# Editing a nanobody against Sphingorhabdus TonB

A methionine, its nonpolar side chain set among arginines and a lysine, marked the site on the target, the energy transducer TonB from Sphingorhabdus. It sat on a helix beside a short strand and a loop.

Target sequence: MAMKPILYTGICAAMLCAAPCSASSAEGSGVASSVEAITADYPVRALREGRQGTVIVQVTVAPDGRPKSCLVSSSSGHADLDRAACTSAMRAGGFPPISAQAGERHYLRKAEFRIEE

Starting nanobody (VHH): QVQLQESGGGLVMTGGSLRLSCAVSGRTLSGMPMAWFRQAPGKEREFVSGMLWDRGYTYSADSVKDRFTISRDKTKNTVYLQMNSLKPEDTAVYYCAALDDYGGFDYEDEDTYDYWGQGTQVTVSS

In silico complex, binder last:
Amino acid sequence: MAMKPILYTGICAAMLCAAPCSASSAEGSGVASSVEAITADYPVRALREGRQGTVIVQVTVAPDGRPKSCLVSSSSGHADLDRAACTSAMRAGGFPPISAQAGERHYLRKAEFRIEE
Amino acid sequence: QVQLQESGGGLVMTGGSLRLSCAVSGRTLSGMPMAWFRQAPGKEREFVSGMLWDRGYTYSADSVKDRFTISRDKTKNTVYLQMNSLKPEDTAVYYCAALDDYGGFDYEDEDTYDYWGQGTQVTVSS
């Protein structure tokens, strides 16, 4: 019930979090519309059968930059497209190493499967 | 059906090497996540190393990533775990696991995997 956003705001506001608070905390609180796009391998059967859609996945990355999990955040409605998005996002890289103290990071990636005429 | 059969376990001295095999029977699945897990006596089963079948990506637990290497042979439908510089704490039953038919997965989450082998014992003696 009480998520305590007022408690969090009170603490952060009292510290005048000009530099450290705004850099770290805000990025993890919600899904931004500016999700990075990836190029995914179009499954052959999906392409042949005309399945299209957009998949958003969340990749969890270990501090050394290695992706360790993939969660389908927004499904295309087609299991094969969703699987292709995850496997492509896991393989694509682009996750720089960070400090071990920072822990795991989550990245959103978008794969668009569209058949051009 | 997918069936998994581990082999290659045994007794080895500290510092030695072993290569485990996991034979996959049934359909071959592109991009299928596969993994090795292990369970030492009295401990929870833990993730060791995983890969995407035929996609080349691998991921290993920090405790073994410098000593263990997962690989596969697509012509034999077999996944391997090469274990080097073995320590007594590597003593465990090693299990092969596979996931098909899912869009998302977590290598380290044993509930991710639908298919499991029966395990092969690895014992590292001092």
């Amino acid at each position: 019930m009480a998520m305590k956003p007022i408690l969090y705001t009170g603490i952060c506001a009292a510290m005048l979090c000009a530099a450290p608070c705004s850099a770290s905390s805000a990025e993890g609180s919600g899904v931004a519309s500016s999700v990075e796009a990836i190029t995914a391998d179009y499954p052959v059967r999906a392409l042949r059968e005309g399945r299209q859609g957009t998949v958003i996945v969340q990749v969890t990355v270990a501090p050394d930059g290695r992706p360790k999990s993939c969660l389908v955040s927004s499904s295309s409605g087609h299991a094969d497209l969703d699987r292709a998005a995850c496997t492509s996002a896991m393989r694509a890289g682009g996750f720089p190493p960070i400090s071990a103290q920072a822990g795991e990071r989550h990245y959103l990636r978008k794969a668009e499967f569209r058949i051009e005429e | 059906q997918v069936q998994l059969q581990e082999s290659g376990g045994g007794l080895v001295m500290t510092g030695g090497s072993l290569r485990l095999s996991c034979a996959v029977s049934g359909r071959t699945l592109s991009g299928m996540p596969m993994a090795w897990f292990r369970q030492a006596p009295g401990k929870e089963r833990e993730f060791v190393s995983g890969m995407l079948w035929d996609r080349g990506y691998t991921y290993s637990a920090d405790s073994v990533k410098d000593r263990f290497t997962i690989s596969r042979d697509k012509t034999k439908n077999t996944v391997y775990l090469q274990m080097n510089s073995l320590k007594p704490e590597d003593t465990a039953v090693y299990y092969c696991a596979a996931l098909d038919d899912y869009g998302g997965f977590d290598y380290e989450d044993e509930d991710t995997y639908d298919y499991w082998g029966q395990g092969t014992q690895v014992t590292v003696s001092s």

Residues were numbered sequentially along each chain, without an antibody numbering scheme. On TonB, the helix carried Met90 with Arg83, Cys86, Thr87 and Arg91, the strand included Lys68 to Val72, and the loop held Asp64, Arg66 and Pro67. All edits were in the nanobody, and each candidate was built on the best design so far and compared with it. Every structure and effect was a computational prediction, unconfirmed by experiment.

## 1. Tyr57Trp, Tyr59Trp, Gly103Ile, Tyr107Asn

In CDR2, Tyr57 lay against TonB's Pro67 and hydrogen-bonded to its backbone, while Tyr59 rested on TonB's Arg66 and Lys68. In CDR3, Gly103 grazed the target's Val72 and helix, and Tyr107 contacted its Lys68 and Met90. Together the edits were predicted to destabilize the complex severely. No reliable binding arrangement emerged, and neither the added bulk nor the polar asparagine could be singled out.

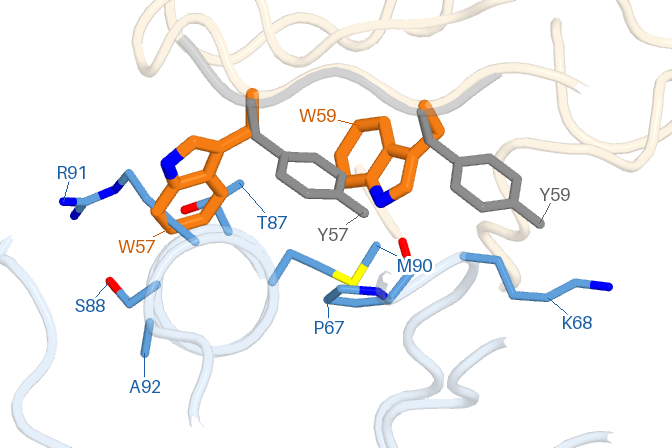
Tyr57Trp and Tyr59Trp laid onto the earlier pose near TonB's Pro67, Lys68 and Met90, with old side chains gray, new ones orange and target residues blue. The close-ups each come from a single predicted structure, whose polar contacts are dashed; a bond that most other predictions lack is treated as absent in the text.

## 2. Tyr57Phe

This edit removed only the hydroxyl of Tyr57, the residue hydrogen-bonded to the backbone of TonB's Pro67. It was predicted to destabilize the complex. The phenylalanine's contacts were uncertain, but the result suggested that the hydroxyl helped hold the ring against the target's loop.

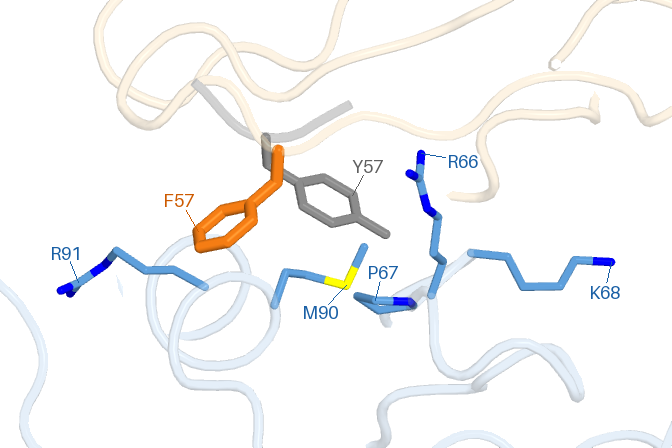
Tyr57Phe beside TonB's Arg66, Pro67 and Met90.

## 3. Phe105Val

Phe105 in CDR3 made a backbone-to-backbone hydrogen bond with TonB's Cys70 and leaned on its Met90. Valine brought a large predicted destabilization, with no dependable placement for the nanobody. Since valine offered the same backbone groups, the likely loss was the ring's reach across the nonpolar surface.

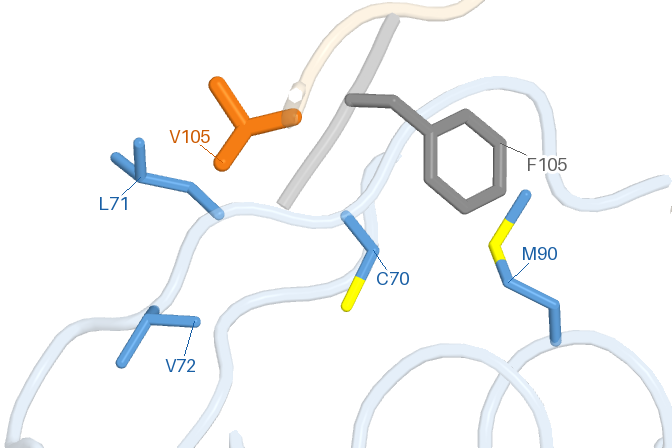
Phe105Val laid onto the earlier pose near TonB's Cys70, Val72 and Met90.

## 4. Leu52Phe, Arg55Tyr, Tyr59Asp, Asp101Trp

Leu52 in CDR2 touched TonB's Thr87, and Arg55 formed a salt bridge with the target's Asp41 while sitting near its like-charged Arg91. Tyr59 covered TonB's Arg66 and Lys68, and Asp101 brushed its Arg83. The set was predicted to destabilize the complex strongly. Without a trustworthy structure, the cause stayed open.

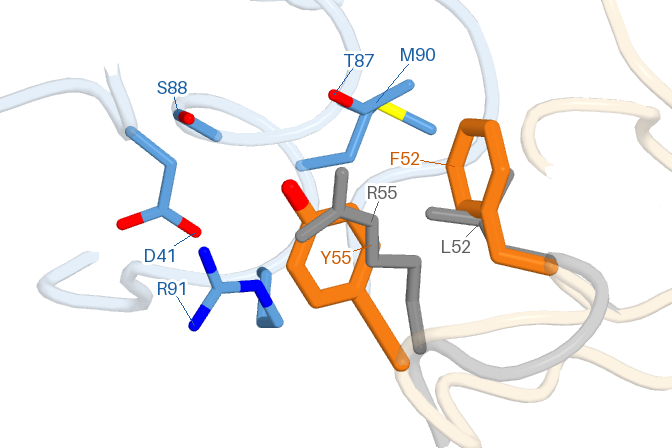
Arg55Tyr and Leu52Phe superposed on the earlier pose near TonB's Asp41, Thr87 and Arg91.

## 5. Gly31Arg, Leu52Ala, Tyr57Arg, Tyr107Phe

Gly31 in CDR1 just reached TonB's Thr87, which Leu52 contacted more fully. Tyr57 held the target's Pro67, and Tyr107 its Lys68 and Met90. The prediction was a sharply destabilized complex with no settled geometry. Adding arginines against an already basic site may have hurt, as may losing the Tyr57 hydroxyl, but no edit was isolated.

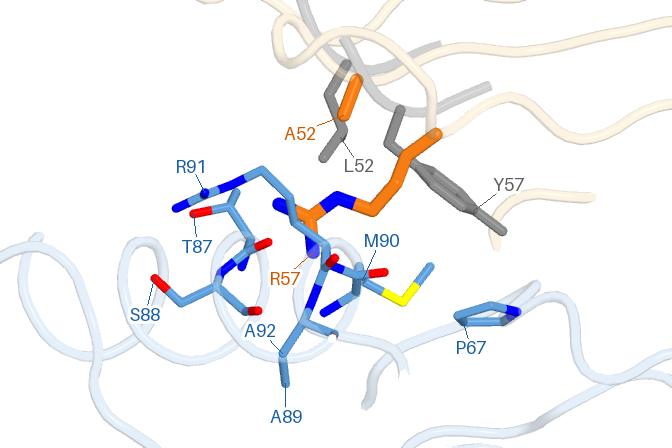
Tyr57Arg and Leu52Ala laid onto the earlier pose near TonB's Pro67, Thr87 and Arg91.

## 6. Tyr107Gln

Tyr107 paired its backbone with that of TonB's Lys68 and lay against both that lysine and the target's Met90. Glutamine was predicted to destabilize the complex greatly. Its contacts could not be assigned; a polar amide probably made a poor partner for the methionine and the lysine's hydrocarbon stem.

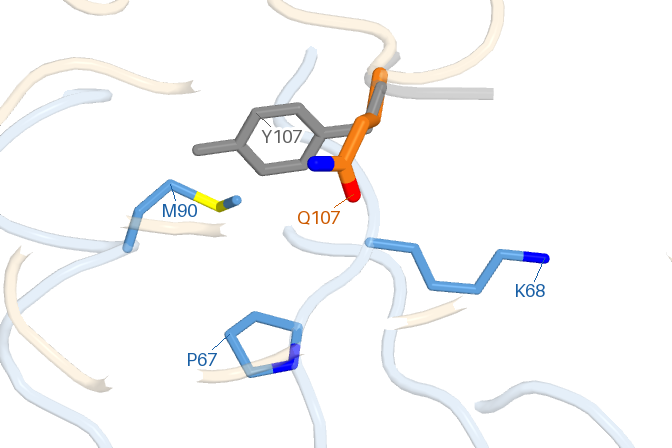
Tyr107Gln beside TonB's Pro67, Lys68 and Met90.

## 7. Tyr59His

Tyr59 rested across TonB's Arg66 and Lys68. With histidine there, the complex was predicted to be much less stable, and the nanobody's position became unclear. The smaller, more polar ring may have covered those long side chains less well.

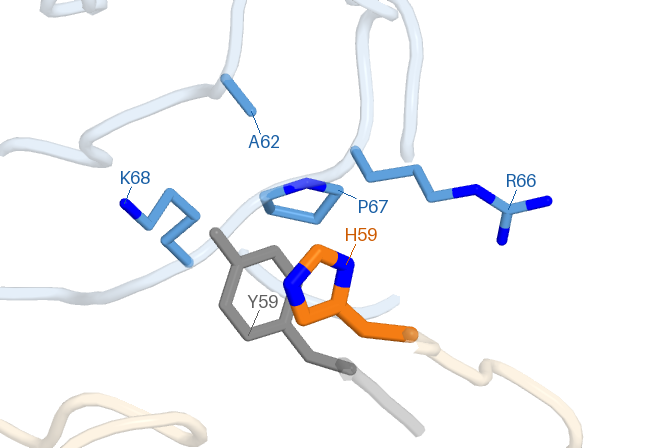
Tyr59His beside TonB's Arg66, Pro67 and Lys68.

## 8. Leu52Ile, Tyr57Trp, Tyr102Lys, Phe105Tyr

Leu52 met TonB's Thr87, Tyr57 its Pro67, and Phe105 its Cys70 and Met90, while Tyr102 only skimmed its Arg83. These edits were predicted to destabilize the complex heavily. No clear interface remained to inspect. Several established contacts had been altered at once, and any of the edits could have contributed.

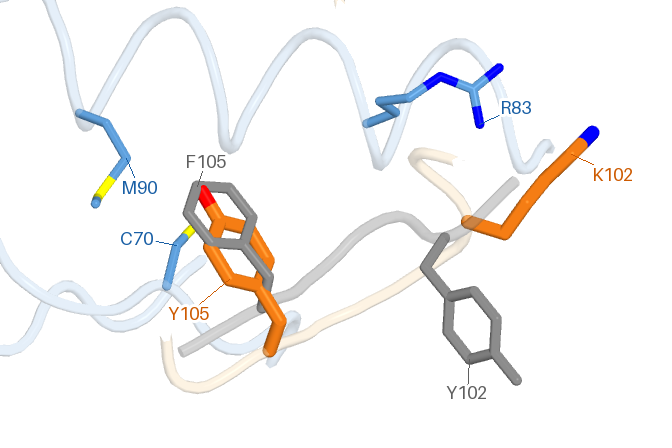
Phe105Tyr and Tyr102Lys superposed on the earlier pose near TonB's Cys70, Arg83 and Met90.

## 9. Leu52Arg

Leu52 sat against Thr87 on the TonB helix. Arginine was predicted to destabilize the complex substantially and gave no credible docking. A long, positive side chain plausibly fitted badly on a helix already bearing the target's Arg83 and Arg91.

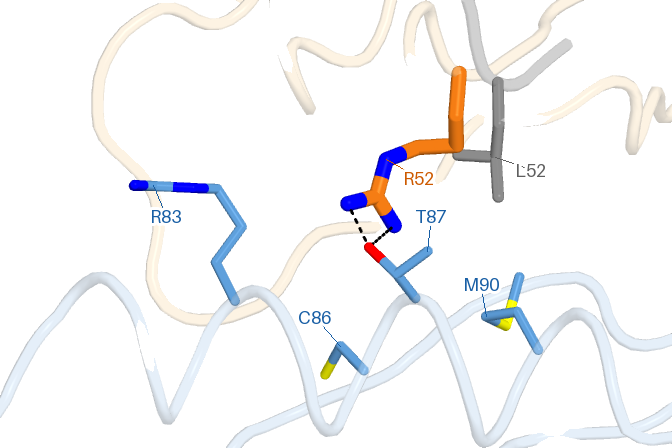
Leu52Arg beside TonB's Arg83, Thr87 and Met90.

## 10. Tyr107Glu

This edit put an acid where Tyr107 had contacted TonB's Lys68 and Met90. A large destabilization was predicted, and the starting nanobody remained the best design so far. The new contacts were unresolved. Any attraction to the lysine was probably outweighed by the cost of holding a charge against nonpolar atoms, and the nanobody's Glu108 already supplied a salt bridge there.

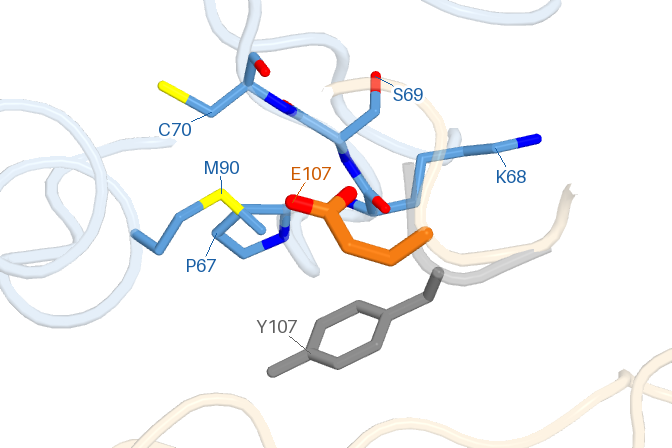
Tyr107Glu laid onto the earlier pose near TonB's Lys68, Ser69 and Met90.

## 11. Tyr107Ile

Here a branched hydrocarbon replaced the Tyr107 ring that lay on TonB's Lys68 and Met90. The edit was predicted to stabilize the complex greatly, and this candidate became the best design so far.

Ile107 kept the backbone bond and packing with the target's Lys68 but no longer reached Met90, and the nanobody shifted. Its Arg55 gained a hydrogen bond to the backbone of TonB's Met90. Its Tyr57 settled against the target's Arg66 and lost the bond to Pro67, while the backbone bond to Arg66 passed from the nanobody's Ser60 to Thr58. Leu52 left TonB's Thr87. A wholly nonpolar side chain seemed to suit position 107, although the wider rearrangement may have supplied part of the gain.

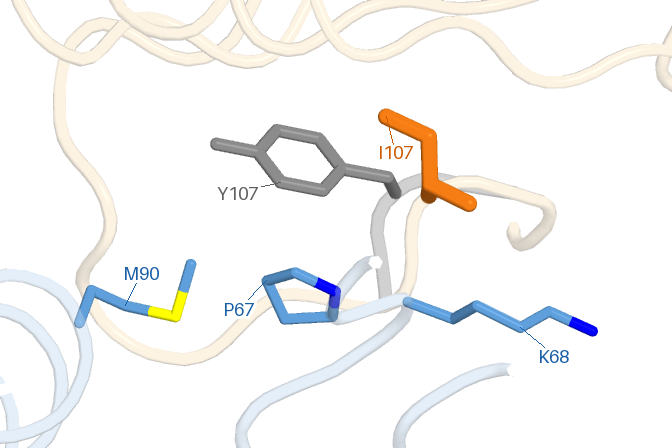
Tyr107Ile beside TonB's Pro67, Lys68 and Met90.

## 12. Arg55Trp, Tyr102Ser, Gly103Trp, Phe105His

In the shifted complex, Arg55 bonded to the backbone of TonB's Met90, Tyr102 lay on its Thr87 and Met90, and Gly103 grazed its helix. Phe105 spanned the target's Lys68, Ser69, Cys70 and Met90. The combination was predicted to destabilize the complex severely, leaving no reliable structure. Less nonpolar cover for the methionine and crowding at nanobody position 103 were both possible causes.

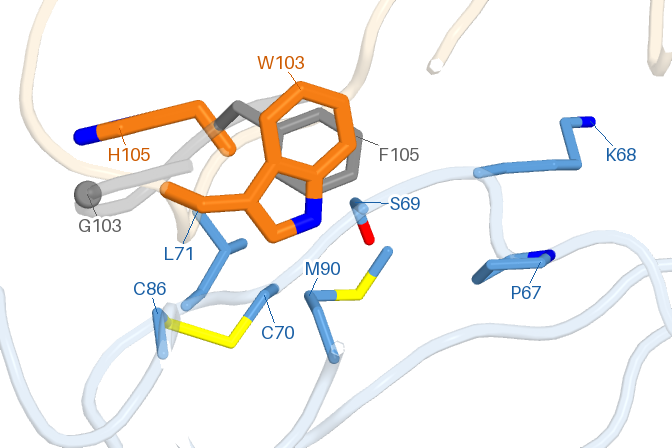
Phe105His and Gly103Trp superposed on the earlier pose near TonB's Cys70, Cys86 and Met90.

## 13. Gly56Asp

Gly56 in CDR2 had no consistent contact with TonB. Aspartate was predicted to destabilize the complex strongly, and the nanobody could not be placed with confidence. The contacts did not explain this; with these neighbors, the loop may have needed glycine's flexibility.

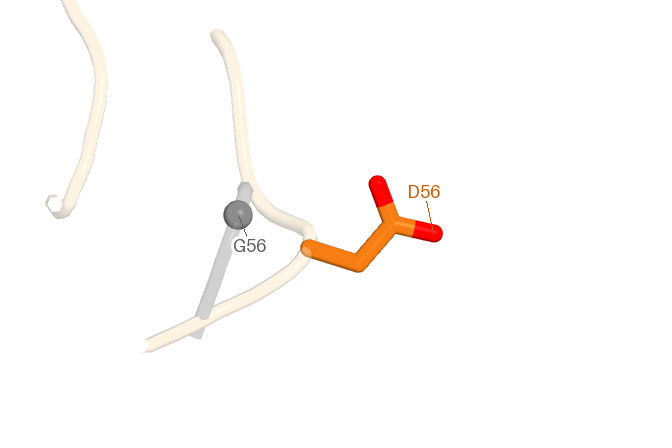
Gly56Asp laid onto the earlier pose, with no TonB residue close enough to draw.

## 14. Phe105Tyr

This edit added a hydroxyl to Phe105, which nestled between TonB's strand and Met90. The complex was predicted to be far less stable, with no well-defined interface. Taken with the valine result, this suggested a snug nonpolar space that suited a full ring but not a polar tip.

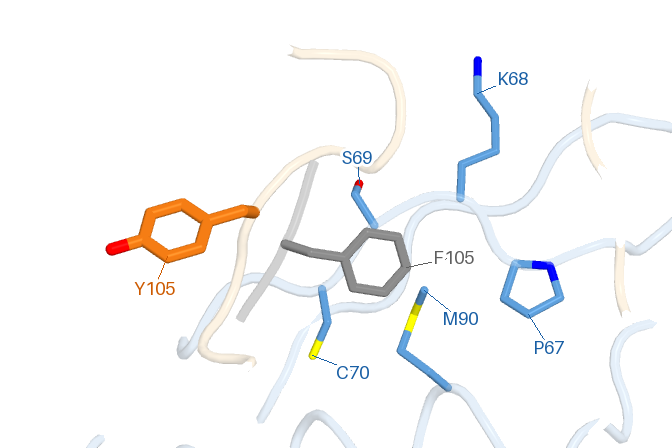
Phe105Tyr beside TonB's Lys68, Cys70 and Met90.

## 15. Tyr57Asn, Asp101Val, Tyr102Arg, Asp106Ser

Tyr57 contacted TonB's Arg66 and Pro67, Asp101 lightly touched its Arg83, Tyr102 covered its Thr87 and Met90, and Asp106 lay on its Ser69. The prediction showed a major destabilization and no dependable contacts. Removing aromatic rings from the interface was a plausible cause, though inseparable from the other edits.

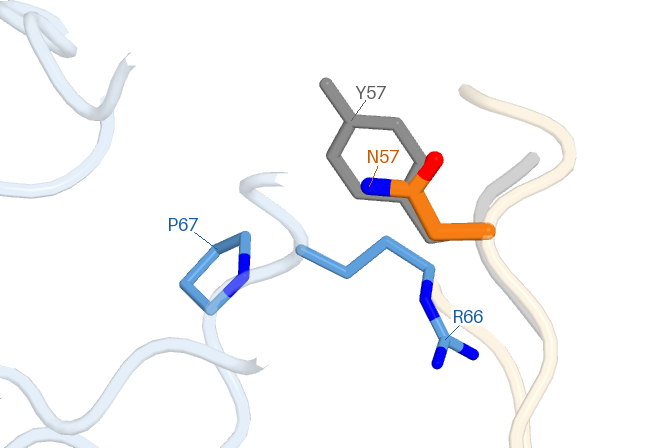
Tyr57Asn superposed on the earlier pose near TonB's Arg66 and Pro67.

## 16. Arg55Gly, Gly56Asp, Asp106Glu, Ile107Phe

Arg55 bonded to the backbone of TonB's Met90, and Gly56 had no steady partner. Asp106 rested on the target's Ser69, and Ile107 on its Lys68. Together the edits were predicted to stabilize the complex, and all were carried forward.

Gly55 and Asp56 both brushed TonB's Arg91, and Glu106 stayed on its Ser69. Phe107 kept the backbone bond and touched both the target's Lys68 and Met90. The nanobody shifted again: Tyr57 left TonB's Arg66, regained its bond to Pro67 and reached Met90. Ser60 took back the bond to the target's Arg66 from Thr58, and Tyr59 lost a bond to its Pro67 backbone.

Trading a positive charge for a negative one near TonB's Arg91 may have helped, as may a ring without a hydroxyl at position 107. Gly56Asp had fared badly alone, so perhaps the new glycine next door restored flexibility. Phe107 had also appeared in the rejected candidate 5, with different companions. No single edit could take the credit.

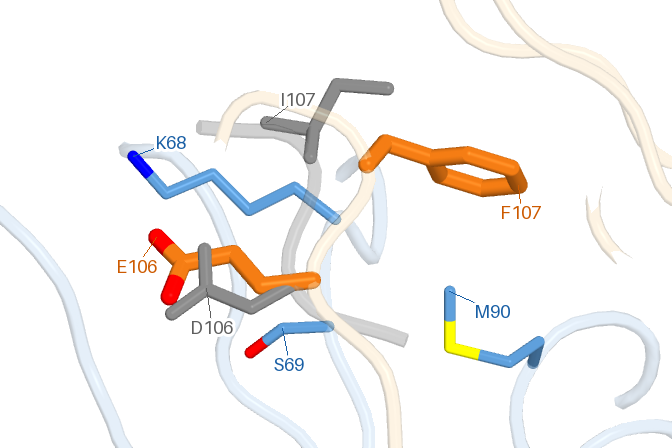
Ile107Phe and Asp106Glu beside TonB's Lys68, Ser69 and Met90.

## 17. Gly103Ala

In the best design so far, the backbone of Gly103 hydrogen-bonded to TonB's Arg83. Alanine was predicted to stabilize the complex, and the edit was kept.

Ala103 instead paired backbone to backbone with TonB's Val72, extending the pairing that Phe105 and Phe107 made along the strand. In CDR1, Leu29 came to rest on the target's Arg83 and the Ser30 backbone bonded to it. Asp101 lost its bond to that arginine, and Tyr102 left TonB's Ala79. The methyl group probably steered CDR3 toward a shape that matched the strand.

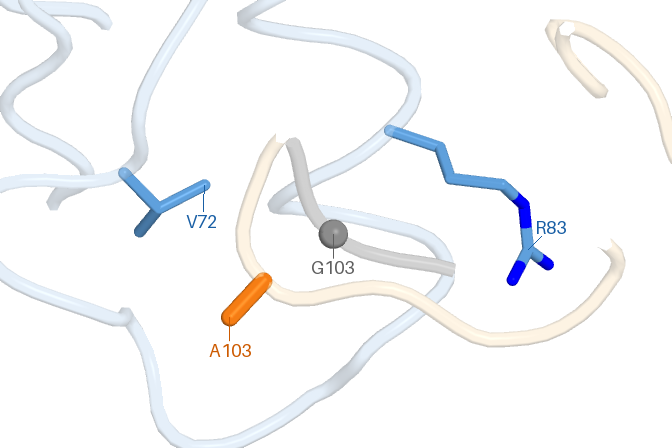
Gly103Ala beside TonB's Val72 and Arg83.

## The final design and what TonB favored

Candidate 17 was the best overall, with a complex predicted to be far more stable than the starting one. It carried Arg55Gly, Gly56Asp, Gly103Ala, Asp106Glu and Tyr107Phe.

Final sequence: QVQLQESGGGLVMTGGSLRLSCAVSGRTLSGMPMAWFRQAPGKEREFVSGMLWDGDYTYSADSVKDRFTISRDKTKNTVYLQMNSLKPEDTAVYYCAALDDYAGFEFEDEDTYDYWGQGTQVTVSS

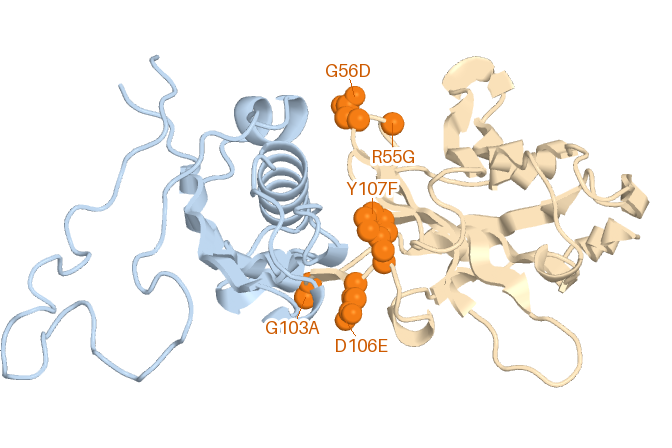
The whole final complex, with TonB pale blue, the nanobody pale orange and side chains that differ from the start as orange spheres.

The predictions favored a CDR3 running along TonB's strand, with the backbones of nanobody positions 103, 105 and 107 bonded to the target's Val72, Cys70 and Lys68. They preferred alanine at 103, phenylalanine at 105 against TonB's Met90, and a nonpolar side chain at 107, either isoleucine or, with its accompanying edits, phenylalanine.

In CDR2 they favored keeping Leu52 against the helix, Tyr57 with its hydroxyl by TonB's Pro67, and Tyr59 across the target's Arg66 and Lys68. Charges fitted around this core: the nanobody's Asp56, Asp62, Lys65 and Glu108 made modelled salt bridges with TonB's Arg91, Arg66, Asp64 and Lys68, respectively.

The predictions disfavored glutamine or glutamate at nanobody position 107, valine or tyrosine at 105, arginine at 52, phenylalanine at 57, histidine at 59, and aspartate at 56 when introduced alone.